# Nanobody mutations against bacterial peptide deformylase

Target, bacterial peptide deformylase: MATLDIKFLPDPILRRKARPVSRVDARIQRLLDDMLETMYASNGVGLAAPQVGISQRLIVLDIGDGPIRVVNPRLTFLGDEEELATEGCLSVPGVVGDVWRSLRILVRGLDENGRSLKLQAEGFLARAFQHEVDHLDGVLFVDKASDVRPITTEEAPEEDLEEGAPLDQTARSA

Starting nanobody, numbered sequentially along the chain: QVQLQESGGGLVQAGGSLRLSCAASGSLFDDDIVGWYRQAPGKQREFVAISIAKATVYAGSVKGRFTISRDNAKNTVYLQMNSLEPEDTAVYYCNVFTYRGEYWGQGTQVTVSA

Computed backbone of the complex, before any changes:
């Protein structure tokens, strides 16, 4: 098992549209496992492959109920209800912002064994999926957020999909 | 190497306005993170404003009075400072964070008299 290097804005890979995976093979399975290890090591609740330098449509999440791995995820919004909550992102350190997300979604894709996956997500899980799938399309939370602001210890996101970091992280070294 | 040169500083009375400019020697792209920091004598350098993706972020002490903007066609970053107060007196530094590295300007002095 190995942790992968996190990519930070303005790395151009974060803006590329990730390519679909044609087959879930041993390489993809290992990559999903490495992504989970990286997510846990970074205290995140979600991670998309572009955030670790891989332009493929892979995401992993764990909001406290165990890991979820999805290959080629597709989302369908269920109804018009939205919820506003604070988000942060490992790839955009030092800031948080308030993002409107659909309250309920249907997630389709493949699991780590290449079998069809279909699940309905609501609330924080729905938010996590929308945040991670946006990464696969080169969309970052700061593109959608209002009130983008520096993160402080007392402003740590309550419903954040990824743990935010201070503005003065590694990105400020010359 | 990207070189940054600030201009537009000077002496201004409280309540007045100044516009700082920061010229970059190379291209600025939409995803480059650009910002302004300031340092008063005897104090640590502090965050003033950044432009990140489509968002702008401000320190609480300047929010509503200062506006960061950029013109990538001119490779220039701006800071519009309105309703200036003596506490805004500092050397103001331009900062650009690109895929290739982080760059700082040499600073421009802003002095706000009572």
């Amino acid at each position: 098992m190995a942790t992968l290097d996190i990519k930070f804005l303005p790395d151009p890979i974060l803006r590329r549209k990730a390519r679909p995976v044609s087959r879930v093979d041993a390489r993809i399975q290992r990559l999903l496992d490495d992504m989970l290890e990286t997510m846990y090591a970074s205290n995140g609740v979600g991670l998309a492959a572009p955030q670790v330098g891989i332009s493929q449509r892979l995401i992993v999440l764990d909001i406290g109920d165990g890991p979820i791995r999805v290959v080629n995820p597709r989302l369908t919004f269920l109804g018009d209800e939205e919820e506003l909550a604070t988000e942060g992102c490992l790839s955009v350190p030092g800031v948080v912002g308030d993002v409107w997300r659909s309250l309920r979604i249907l997630v389709r894709g493949l699991d780590e064994n290449g079998r069809s996956l279909k699940l309905q997500a609501e609330g924080f899980l729905a938010r996590a999926f929308q945040h991670e799938v946006d990464h696969l399309d080169g969309v970052l939370f700061v593109d959608k957020a209002s009130d983008v602001r520096p993160i402080t210890t007392e402003e740590a996101p309550e419903e954040d999909l990824e743990e935010g970091a201070p503005l003065d992280q590694t990105a400020r070294s010359a | 190497q990207v070189q940054l040169q600030e201009s537009g500083g000077g002496l201004v009375q409280a309540g007045g306005s100044l516009r700082l400019s920061c010229a970059a020697s190379g291209s600025l792209f939409d995803d480059d993170i650009v910002g302004w920091y300031r340092q008063a004598p005897g104090k640590q350098r502090e965050f003033v404003a950044i432009s990140i993706a489509k968002a702008t972020v401000y320190a609480g002490s300047v929010k509503g009075r200062f506006t960061i903007s950029r013109d990538n066609a001119k490779n220039t970053v701006y800071l519009q400072m309105n309703s200036l107060e003596p506490e805004d007196t500092a050397v103001y530094y331009c900062n650009v964070f690109t895929y290739r590295g982080e760059y700082w300007g040499q600073g421009t002095q802003v002095t706000v008299s009572a």

All structures and effects on binding here are computational predictions, not measurements.

## Trial 1

Problem: If built with I to L at position 52 in CDR2, would the nanobody be expected to outbind the starting design?

Solution: Probably not; it would fall far short. Binder I52 rests against target L9 and V92, whereas the variant has no reliable pose. Both side chains are hydrophobic and equal in size, so shape probably matters here.

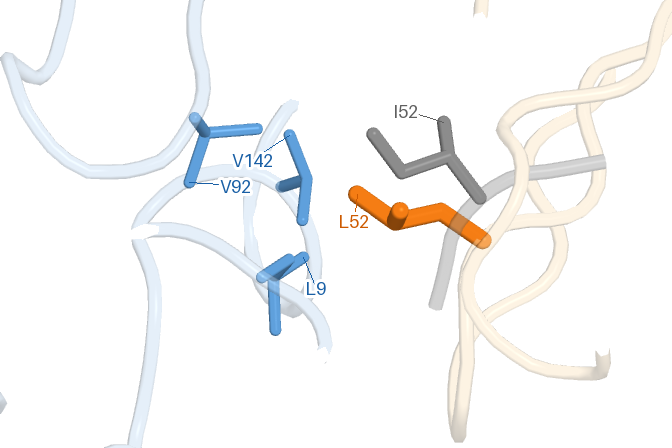
I to L at position 52 near target L9, V92 and V142, with the old side chain gray, the new orange and target residues blue. Dashes in these pictures mark polar contacts in a single prediction; a bond that most other predictions lack is treated as absent in the text.

## Trial 2

Problem: Do K to F at position 54 (CDR2) and Y to H at position 99 (CDR3) give firmer predicted binding than the current lead, still the starting design?

Solution: No, much weaker. Binder K54 has no stable target contact, while Y99 lies against target D11 and P12. The variant cannot be placed confidently, and neither mutation can be blamed alone.

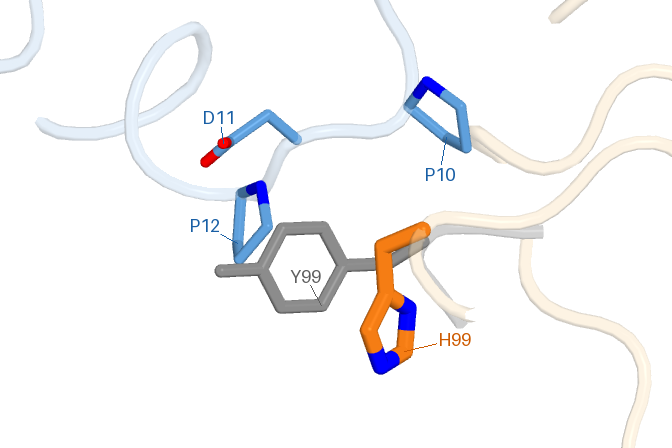
Y to H at position 99, overlaid on the earlier pose, with target P10, D11 and P12.

## Trial 3

Problem: Is predicted binding enhanced by A to V at position 53 in CDR2?

Solution: Yes, enhanced, and this variant becomes the current lead. Both A53 and V53 in the binder contact V142, in a target helix. Valine's two extra methyl groups probably fill out this hydrophobic contact.

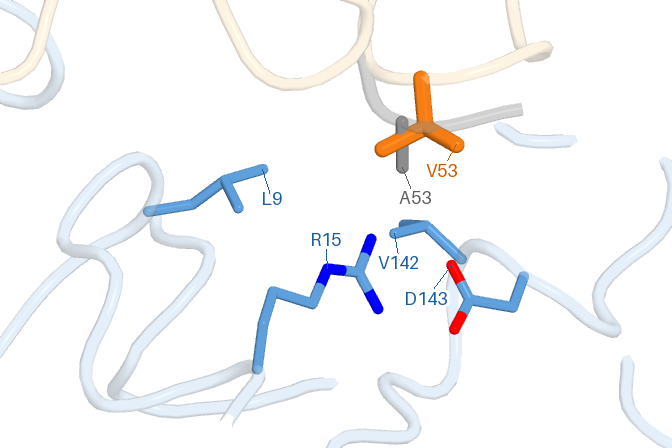
A to V at position 53, with target L9, R15, V142 and D143.

## Trial 4

Problem: Does A to I at position 55 in CDR2 favour or disfavour binding in the prediction?

Solution: It strongly disfavours binding. Binder A55 sits against target V148, but with isoleucine no dependable pose emerges. The methyl group may already occupy the available space, leaving no room for a branched chain.

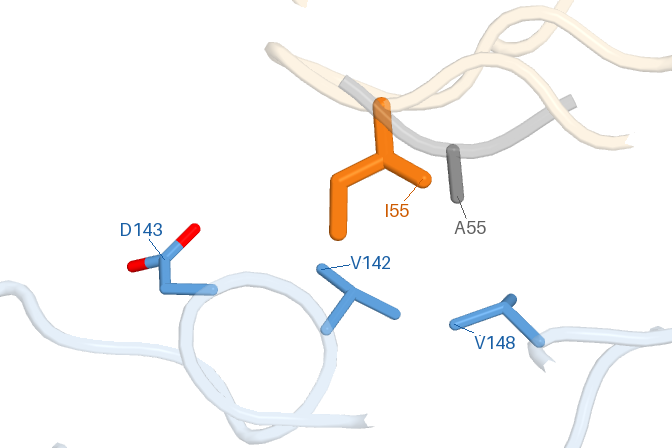
A to I at position 55, with target V142, D143 and V148.

## Trial 5

Problem: Would a variant with N to D at position 95, at the base of CDR3, be predicted to beat the current lead?

Solution: Probably not; they would be about even, so the mutation is not kept. Neither binder residue touches the target consistently, which may explain why the added charge matters little.

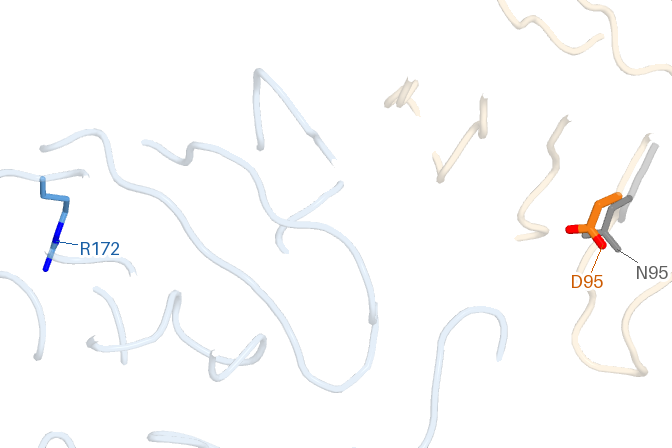
N to D at position 95, with target R172.

## Trial 6

Problem: With D to E at position 31 in CDR1, is the target modelled as bound more firmly than by the current lead?

Solution: No, less firmly. Binder D31 contacts target L9 and R15, forming a salt bridge with the arginine. Glutamate keeps the bridge but loses L9, suggesting that its extra methylene spoils the fit.

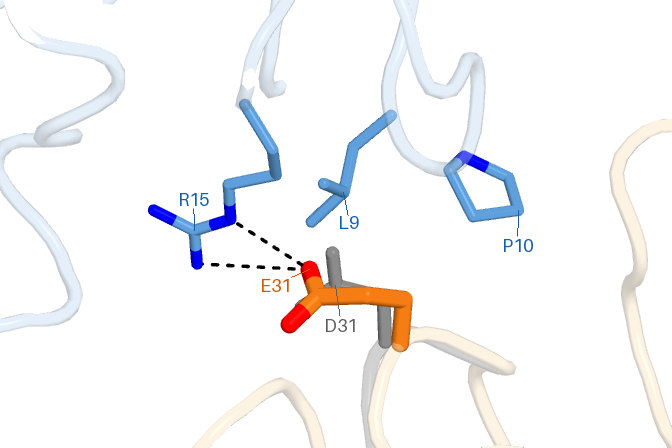
D to E at position 31, with target L9, P10 and R15.

## Trial 7

Problem: Does D to W at position 31 enhance computed binding?

Solution: No, it greatly diminishes it. Binder D31's contacts with target L9 and R15 give way to an uncertain pose. Tryptophan cannot form the salt bridge and is far bulkier, and either could be responsible.

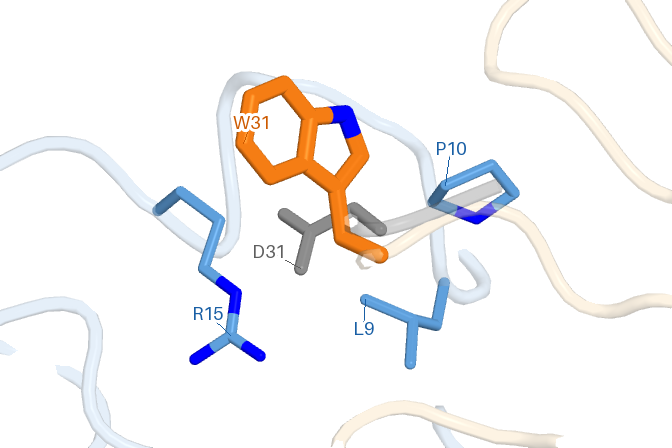
D to W at position 31, with target L9, P10 and R15.

## Trial 8

Problem: Comment on whether D to N at position 31 is predicted to favour or disfavour binding.

Solution: It heavily disfavours binding, leaving no trustworthy pose. Asparagine is nearly aspartate's size but neutral, which points to the lost salt bridge with target R15. Together with glutamate and tryptophan, it suggests that this binder position needs both a negative charge and a short reach.

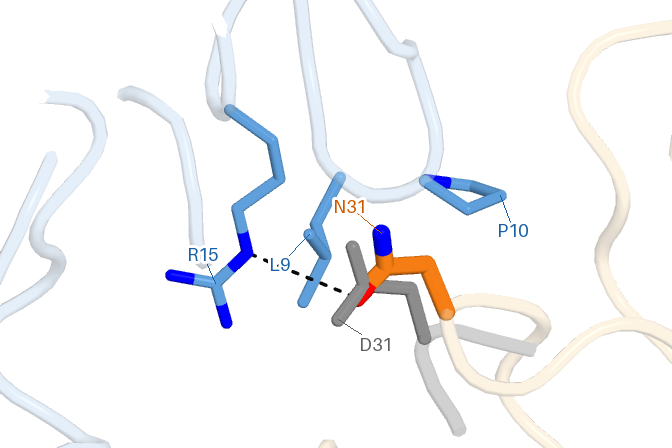
D to N at position 31, with target L9, P10 and R15.

## Trial 9

Problem: Would T to S at position 56 (CDR2) with F to Y at position 97 (CDR3) be expected to outbind the current lead?

Solution: Most likely, yes, and both mutations are carried forward. Binder position 56 only grazes target V148 before and after, and either ring at 97 rests on target P10. Binder I52 also regains contact with target V92, which the current lead had lost. Tighter CDR2 packing may help, but neither mutation can be credited separately.

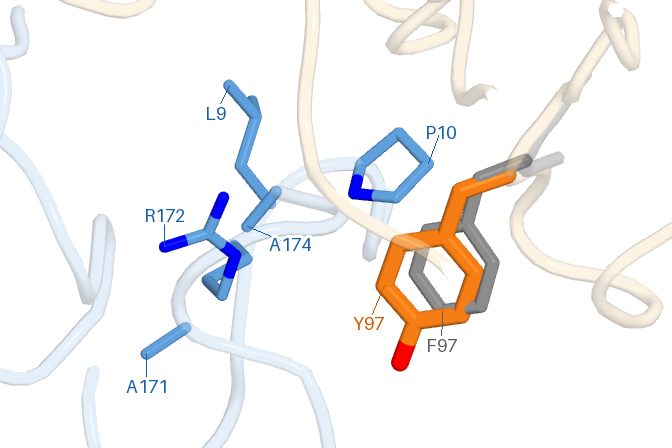
F to Y at position 97, with target L9, P10, A171, R172 and A174.

## Trial 10

Problem: In this updated lead, does N to D at position 95 make the predicted hold on the target firmer?

Solution: No, about as firm, and N95 stays. Again, neither binder residue has a lasting target contact. Binder I52 loses touch with target V92 at no evident cost, so that contact alone probably does not explain trial 9.

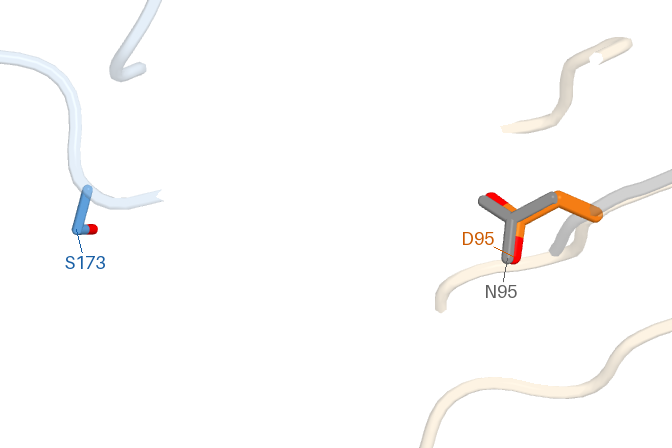
N to D at position 95, with target S173.

## Trial 11

Problem: Is modelled binding enhanced by I to P at position 52?

Solution: No, it is sharply diminished. Binder I52 lies against target L9 and V92, while the proline variant has no convincing pose. Proline shortens the side chain and constrains the backbone. As with leucine, the likely problem is losing isoleucine's particular shape.

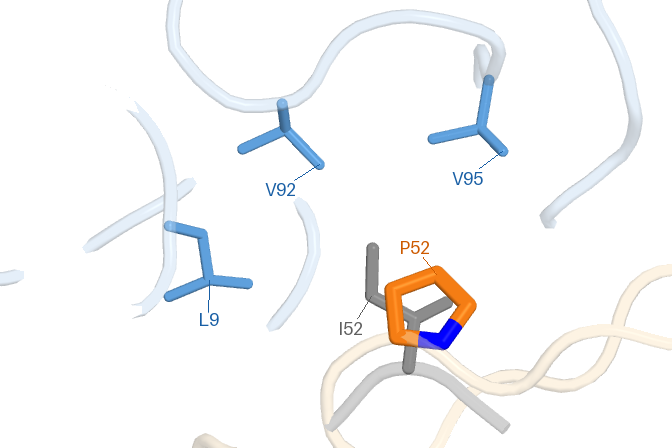
I to P at position 52, overlaid on the earlier pose, with target L9, V92 and V95.

## Trial 12

Problem: Does R to P at position 100 in CDR3 favour or disfavour predicted binding?

Solution: It favours binding and joins the current lead. Neither residue steadily contacts the target, but neighbouring binder Y99 gains target P10, while binder D31 loses a contact it had picked up with the same proline. The effect is probably indirect, perhaps through a stiffer loop that positions Y99.

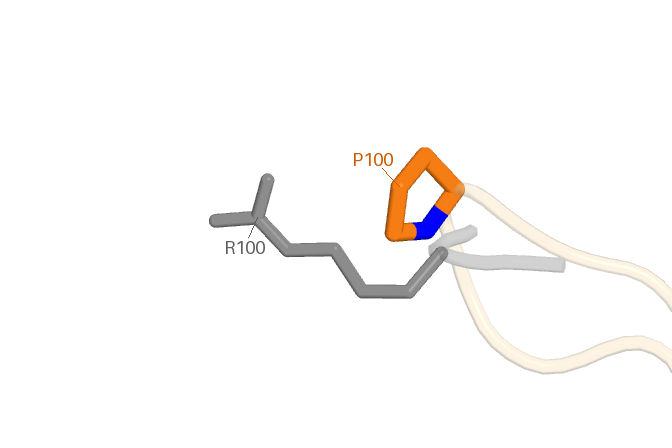
R to P at position 100, with no target residue near enough to draw.

## Trial 13

Problem: If made, would the variant with D to N at position 32 in CDR1 be predicted to beat the current lead?

Solution: Probably not; it would trail far behind. Both binder residues only brush target P10, so the contacts do not explain the drop. The negative charge may help shape the loop or attract the target.

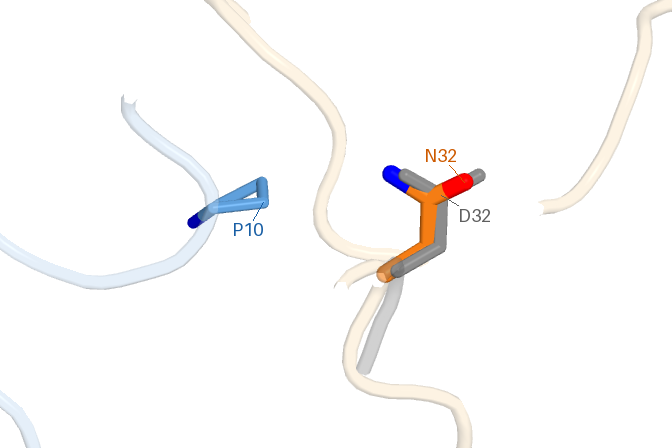
D to N at position 32, with target P10.

## Trial 14

Problem: Do Y to N at position 97 and Y to L at position 99, both in CDR3, leave the target more firmly bound in the model?

Solution: No, far less firmly. Binder Y97 rests on target P10, which N97 scarcely reaches. Binder Y99 spans target P10, D11 and P12, whereas L99 keeps only P12. Aromatic rings stack well on prolines, so lost coverage is a plausible cause, though the two mutations cannot be separated.

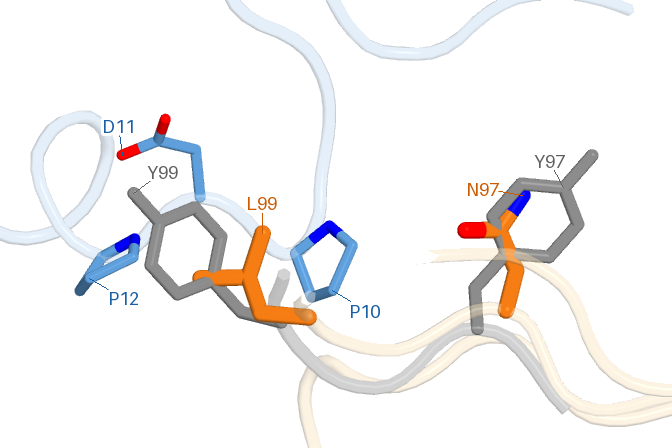
Y to N at position 97 and Y to L at position 99, with target P10, D11 and P12.

## Trial 15

Problem: Is computed binding enhanced by Y to M at position 97?

Solution: Yes, enhanced, making this the current lead. Binder Y97's packing on target P10 is replaced by light touches on target L9, P10 and R172, so a ring is not essential here. Flexible, nonpolar methionine may let the surrounding interface settle, but these slight contacts do not clearly explain the gain.

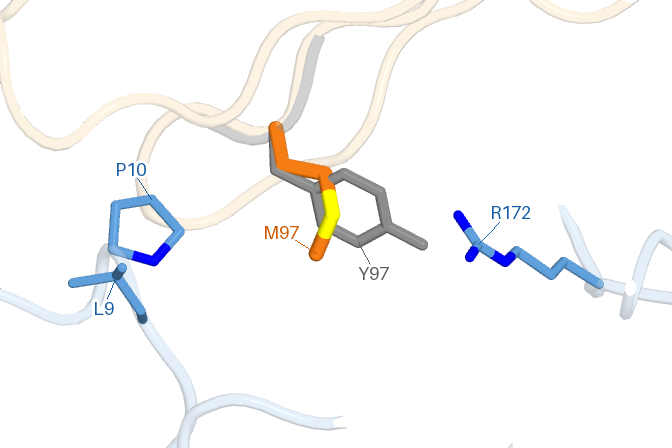
Y to M at position 97, the old binder overlaid on the new pose, with target L9, P10 and R172.

## What this target wants from a binder

The best design overall comes from trial 15: QVQLQESGGGLVQAGGSLRLSCAASGSLFDDDIVGWYRQAPGKQREFVAISIVKASVYAGSVKGRFTISRDNAKNTVYLQMNSLEPEDTAVYYCNVMTYPGEYWGQGTQVTVSA

It carries A to V at position 53, T to S at position 56, F to M at position 97 and R to P at position 100. It has a confidently modelled interface and is predicted to bind far better than the starting design.

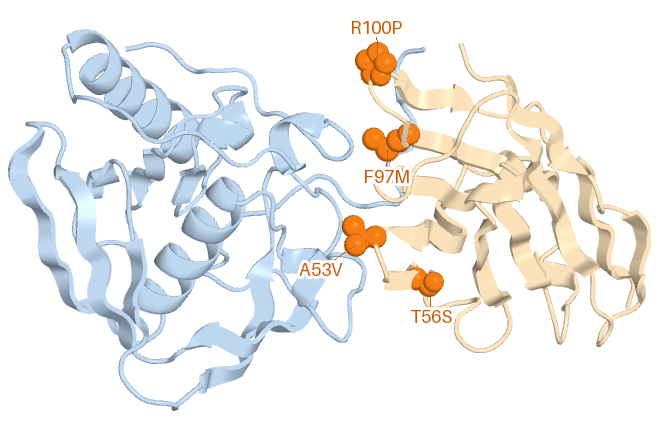
The final complex, with the target pale blue, the binder pale orange and side chains that differ from the start as orange spheres.

In CDR1, the predictions favor a short acid at binder position 31, paired with target R15, and aspartate at 32. In CDR2, they favor closely fitted hydrophobic side chains: isoleucine at 52 against target L9 and V92, valine at 53 against target V142, and small alanine at 55 against target V148. In CDR3, they favor methionine at 97 and proline at 100. Binder Y99 covers target P10 to P12 and seems worth keeping, although it is never mutated alone.

Other contacts in the final model go untested. Binder I33 meets target L9, binder V57 meets target V95 and V148 to P150, and binder E102 meets target R172. Binder F47 and I50 rest on target L167, with F47 also reaching target D168.

The predictions argue against lengthening or neutralising binder D31, neutralising D32, reshaping I52, putting a bulky residue at 55, or removing both CDR3 rings at once.